# Nanobody replacements against a bacterial ribonuclease P protein

This site poses a mixed chemical problem: a binder must cover exposed hydrocarbon on the target's helices while accommodating the polar and positively charged groups beside it. The target is the protein component of bacterial ribonuclease P, and the binder is a nanobody. All structures and outcomes here come from computation, with no affinity measured.

Target sequence: MEQTLGKPERLNKRDFRYTKWAKAGRTPHFLLFKSKNEMSMKRFGVVVSRKVKGAVKRNRIKRLLREFFRLNKQLFGECVNYSVRVTRMPSSVTWDTVSREMQSLVVKAVKE

Starting nanobody: QVQLVESVGGLVQPGDSLRLSCAASGPNVDGYIFAWFRQVPGKEREFVSHILPAGYAEYADSVEGRFTISRDSAKRTVYLQMNTLAPEDTAAYYCAALPLRDLRGLLNNGYASWGQGTLVTVSS

Numbering is sequential along each chain, rather than by an antibody scheme. Initially, the binder's CDR2 loop lies against target R100, Q103, S104 and V107, while CDR3 reaches toward target L75, F76 and V110. Every replacement is in the binder, and each step is compared with the current lead, the best design so far.

## E58P

Carrying E58P, the binder is predicted to bind far less readily. In CDR2, E58 only grazes target S104 and K108, yet the proline variant has no reliable pose. Lost negative charge or a constrained backbone could be responsible.

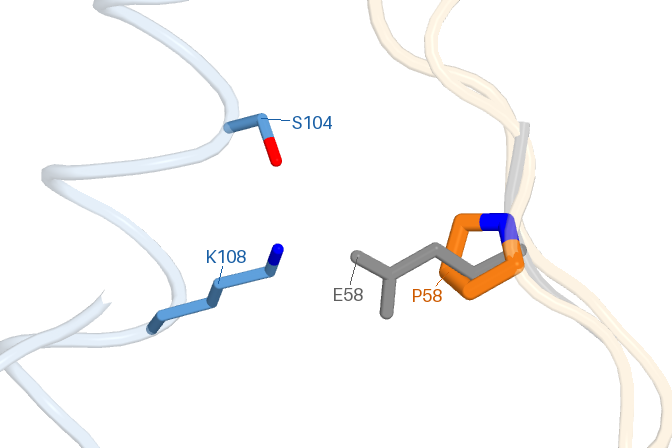
E58P overlaid on the earlier pose near target S104 and K108, with the old side chain gray, the new one orange and target residues blue. In every panel, a dashed line is a polar contact in that particular model; a bond that most other predictions lack is treated as absent in the text.

## Y56A

Y56A raises predicted affinity and becomes the current lead. The CDR2 tyrosine rests on target S104, whereas alanine merely brushes R100 and S104. Less bulk may let the loop settle more comfortably against the helix.

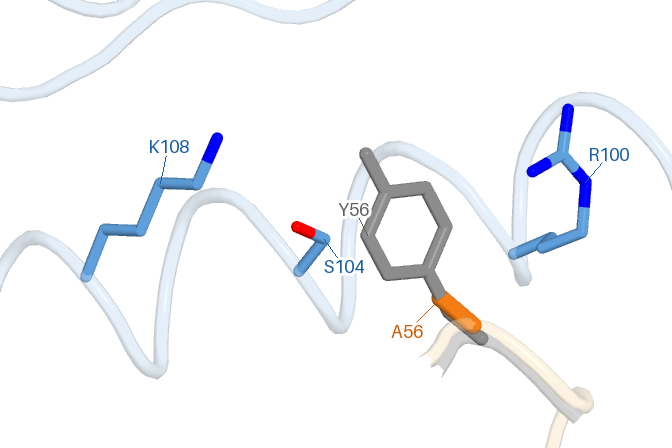
Y56A beside target R100, S104 and K108.

## L103I + R104Y

Against the current lead, L103I + R104Y improves modelled affinity, and both replacements carry forward. In CDR3, isoleucine keeps leucine's contacts with target L75, V107 and V110. Tyrosine, like arginine, lies against target L75, F76 and V110, but adds hydrogen bonds to the backbone of L75 and G77. A ring with a polar tip plausibly suits this patch, though this step cannot apportion credit.

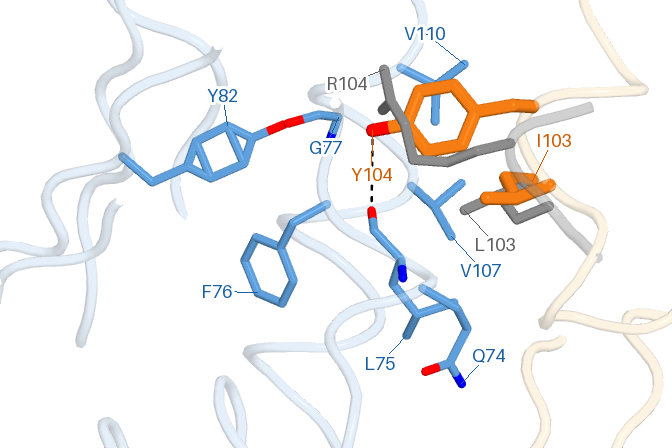
L103I + R104Y among target L75, F76, G77, V107 and V110.

## A54Q

A54Q is strongly unfavorable for predicted binding. In CDR2, A54 nestles against target R100 and Q103 and hydrogen-bonds to them through its backbone. Glutamine yields no dependable pose, suggesting that a longer side chain obstructs this close approach.

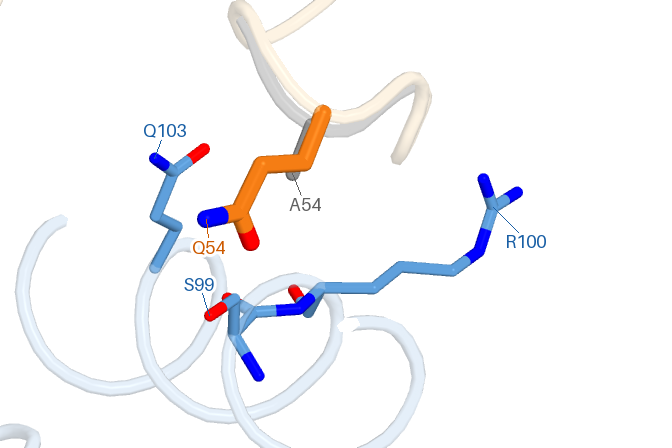
A54Q overlaid on the earlier pose near target S99, R100 and Q103.

## Y104F

With Y104F, the binder is expected to bind much less tightly. Phenylalanine keeps the ring but lacks the hydroxyl that can bond to the backbone of target L75 and G77. No convincing pose emerges, so the ring alone appears insufficient.

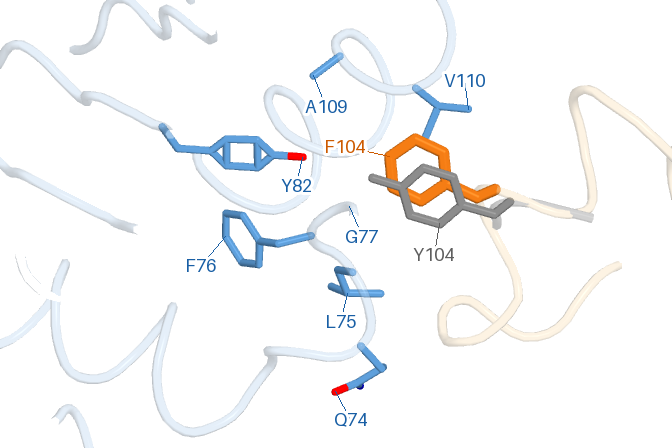
Y104F overlaid on the earlier pose near target L75, F76, G77 and V110.

## H50L

Given H50L, the binder is predicted to engage the target far less readily. H50 in CDR2 makes only glancing contact with target V107, and leucine leaves the pose uncertain. The contacts do not explain the loss; histidine may help support the binder's own loops.

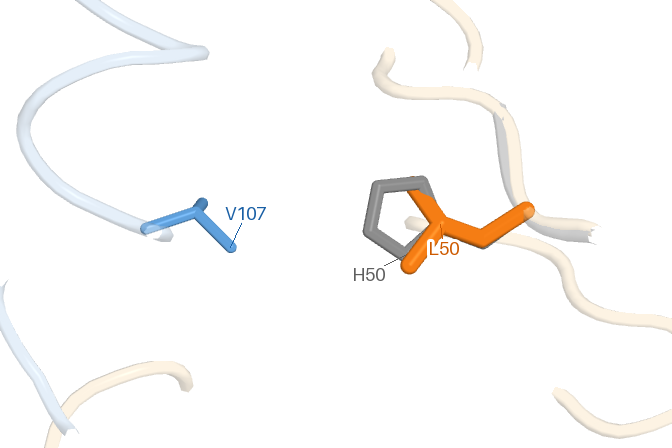
H50L overlaid on the earlier pose near target V107.

## A56Y

Restoring tyrosine through A56Y lowers predicted affinity. The ring leans on target R100 and S104, which alanine hardly reaches, and binder E58 gains a hydrogen bond to S104. However, binder P53 loses contact with target Q103, hinting that the extra bulk shifts CDR2.

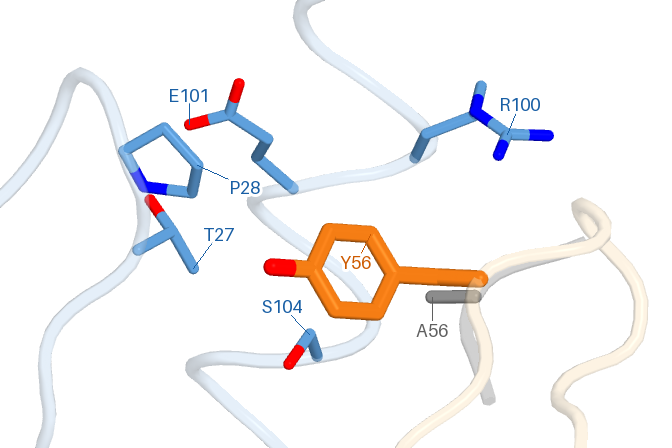
A56Y beside target R100, E101 and S104.

## I103L + Y104A

Relative to the current lead, I103L + Y104A sharply reduces computed affinity. Alanine removes the ring and hydroxyl facing target L75, F76 and G77, while leucine alters the branching against V107 and V110. No trustworthy pose results, and this step alone cannot separate the effects.

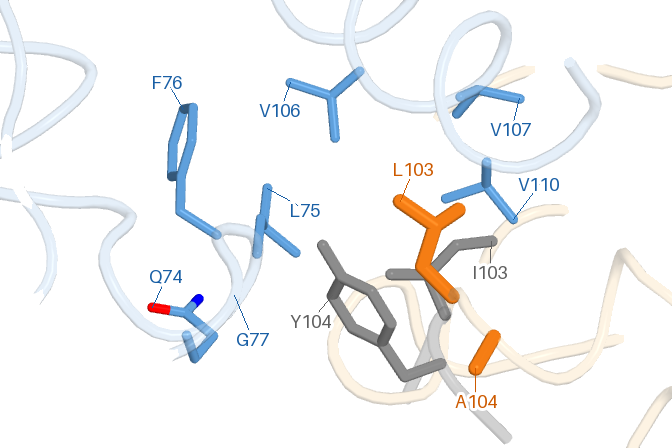
I103L + Y104A near target L75, F76, G77, V107 and V110.

## A54Y

A54Y is highly unfavorable for modelled binding. Tyrosine extends alanine's contacts to target S99 and keeps the backbone hydrogen bond to Q103, but binder positions 54 and 55 both lose theirs to R100. Added surface apparently cannot compensate for disturbing the backbone's fit.

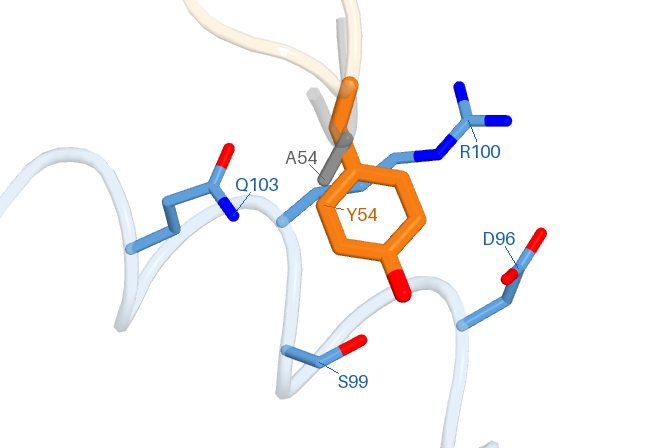
A54Y beside target S99, R100 and Q103.

## A56W

With A56W, much weaker binding is expected. Where alanine scarcely meets the target, tryptophan spreads across P28, R100, E101 and S104 and hydrogen-bonds to the R100 backbone. These contacts do not explain the decline, though tyrosine's result also suggests that bulk fits poorly here.

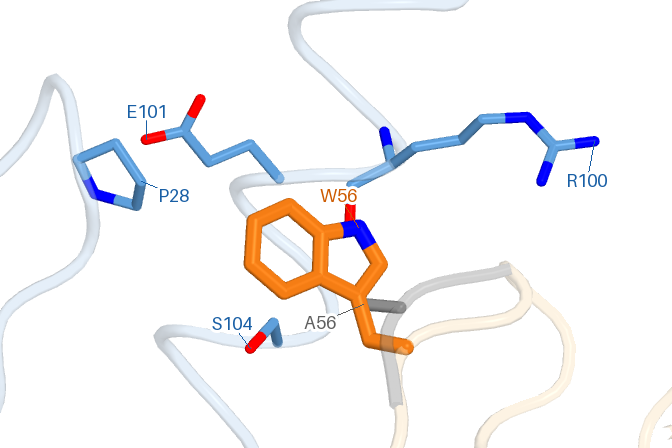
A56W among target P28, R100, E101 and S104.

## A54W

Bearing A54W, the binder is predicted to bind far less readily. Alanine's snug fit against target R100 and Q103 gives way to an unresolved pose. Glutamine, tyrosine and tryptophan differ chemically but are all larger, making size the likely problem.

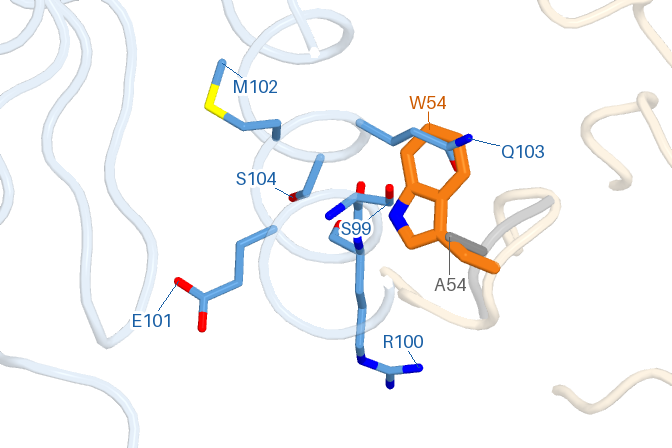
A54W overlaid on the earlier pose near target S99, R100 and Q103.

## A56Y + Y104L

Through A56Y + Y104L, predicted affinity falls steeply. Leucine still touches target L75 and F76 but loses tyrosine's hydrogen bonds and its contact with V110. Binder Y56 again presses on target R100 and S104, and binder G55 loses its bond to R100. The decline exceeds that of A56Y alone, suggesting that leucine adds a cost.

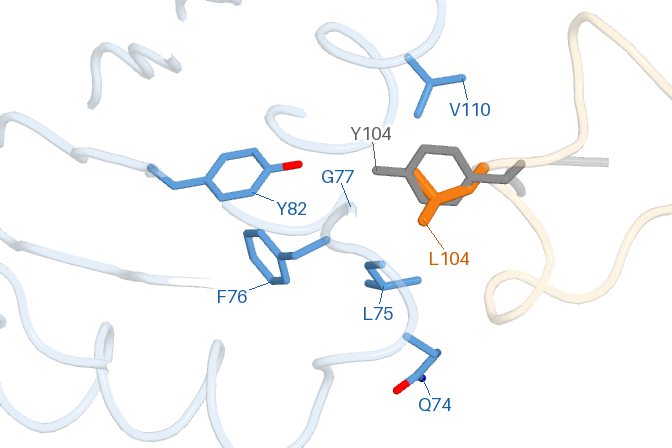
Y104L near target L75, F76, G77 and V110.

## Y104A

With the current lead as baseline, Y104A lowers computed affinity. Tyrosine's packing and its hydrogen bonds to target L75 and G77 disappear, and alanine makes no lasting contact. The loss is milder than with I103L + Y104A, which suggests isoleucine is preferable at binder position 103. It is also milder than with Y104F, so the missing hydroxyl cannot explain everything.

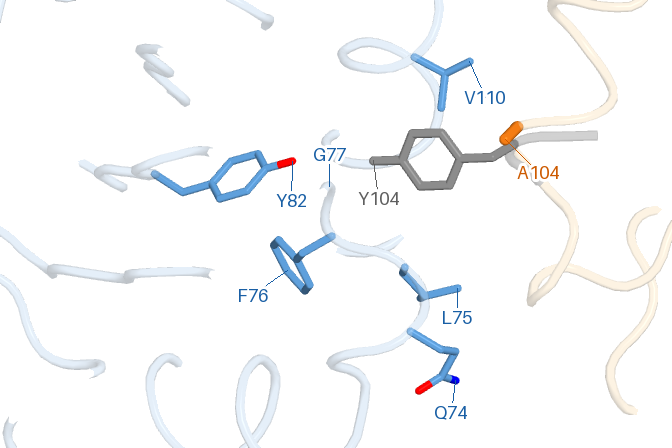
Y104A near target L75, F76, G77 and V110.

## E58A

E58A is very unfavorable for predicted binding. In the current lead, E58 forms a salt bridge with target K108; alanine cannot, and no credible pose appears. Since alanine and proline both fare badly, lost charge is a plausible shared cause.

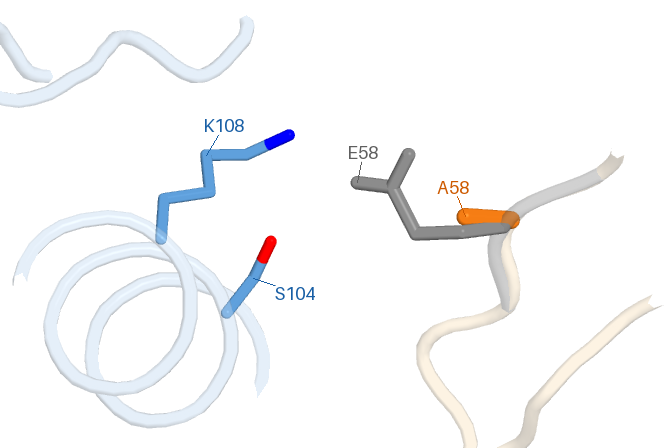
E58A overlaid on the earlier pose near target S104 and K108.

## G55L + L107Y

With G55L + L107Y, the binder is expected to bind less tightly. Binder position 55 retains its backbone hydrogen bond to target R100, and position 107 in CDR3 still meets target V110. These unchanged contacts leave the loss unexplained, and either replacement could be responsible.

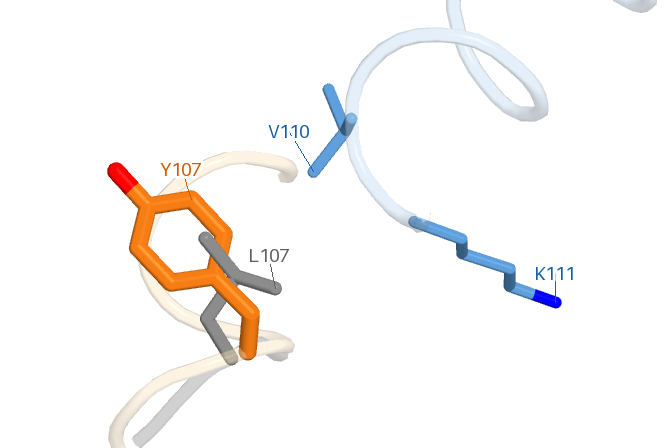
L107Y beside target V110 and K111.

## L100W

Fitted with L100W, the binder is predicted to bind more readily and becomes the current lead. In CDR3, leucine touches target L75 and Q103. Tryptophan keeps these contacts, reaches V106 and V107, and hydrogen-bonds to N72. Its broad ring and NH group seem well matched to a nonpolar surface with a polar rim.

The surrounding interface also shifts. Binder I103 gains contact with target V106, and binder L106 with target V107. Meanwhile, binder L52 leaves target S104, binder Y104 stops packing against target L75, and the salt bridge from binder E58 to target K108 is lost.

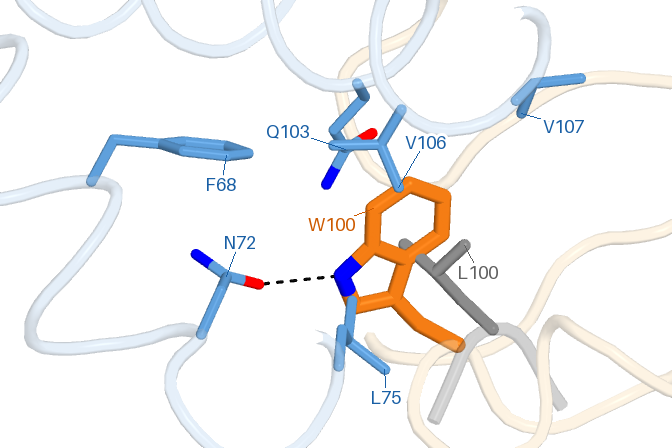
L100W among target F68, N72, L75, Q103, V106 and V107.

## P53I

P53I causes a large drop in predicted affinity. In CDR2, proline sits against target Q103, while the isoleucine variant finds no reliable pose. Proline's rigid ring may position the neighboring backbone for hydrogen bonding.

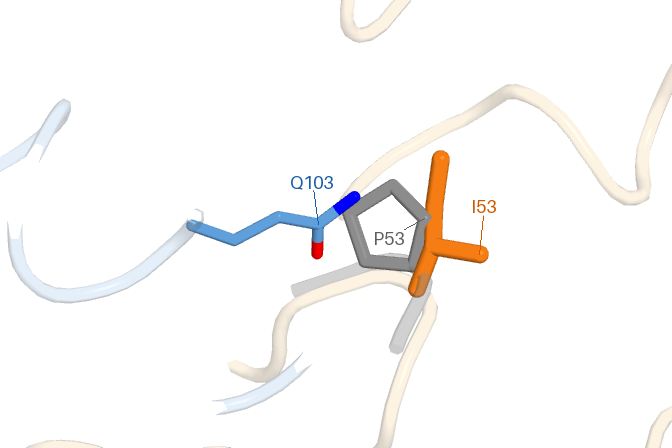
P53I overlaid on the earlier pose near target Q103.

## L106A + L107Y

Compared with the current lead, L106A + L107Y greatly weakens modelled binding. In CDR3, L106 covers target V107, and L107 covers target V110 and K111. Shrinking one while enlarging the other may spoil this nonpolar fit, but the pose is uncertain and neither replacement is isolated.

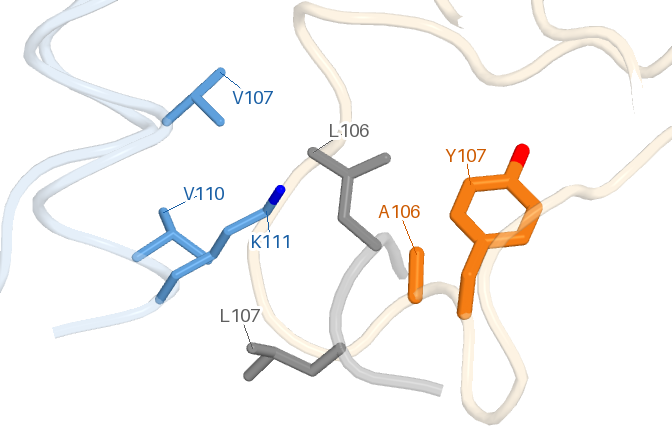
L106A + L107Y overlaid on the earlier pose near target V107, V110 and K111.

## Y56A + L100W + L103I + R104Y

The best design overall combines these replacements. It is predicted to bind far better than the starting nanobody, with moderate confidence in the modelled interface.

Final nanobody: QVQLVESVGGLVQPGDSLRLSCAASGPNVDGYIFAWFRQVPGKEREFVSHILPAGAAEYADSVEGRFTISRDSAKRTVYLQMNTLAPEDTAAYYCAALPWRDIYGLLNNGYASWGQGTLVTVSS

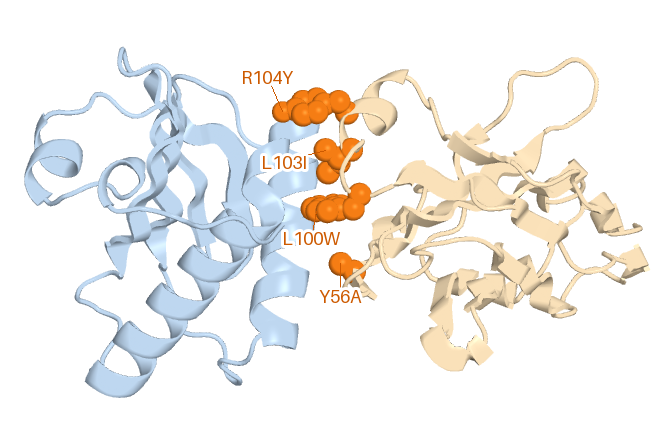
The final complex, with the target pale blue, the binder pale orange and side chains differing from the start as orange spheres.

## What this target wants from a binder

The predictions favor nonpolar coverage of target L75, V106, V107 and V110 by CDR3. Binder W100 supplies a broad ring and a hydrogen bond to target N72, alongside the aliphatic I103, L106 and L107. Tyrosine is the preferred residue tested at binder position 104, although its final contact is with target V110, and its earlier hydrogen bonds are not evident after L100W.

Against target R100 and Q103, the predictions favor a compact CDR2: proline at 53, alanine at 54 and 56, and glycine retained at 55, with the backbone of 54 and 55 providing hydrogen bonds. Binder L52 bridges target Q103 and V107. The acidic binder E58 appears worth keeping near the target's lysines, pairing with K111 in the final model, as does H50 despite its minimal contact.

The predictions argue against bulk at binder positions 54 and 56, removing the charge at 58, or substituting phenylalanine, leucine or alanine for Y104. Tyrosine at 107 also merits caution, though it is only tested in pairs. Extra contact appears useful on the target's nonpolar patch, but costly where it crowds CDR2 against the helix.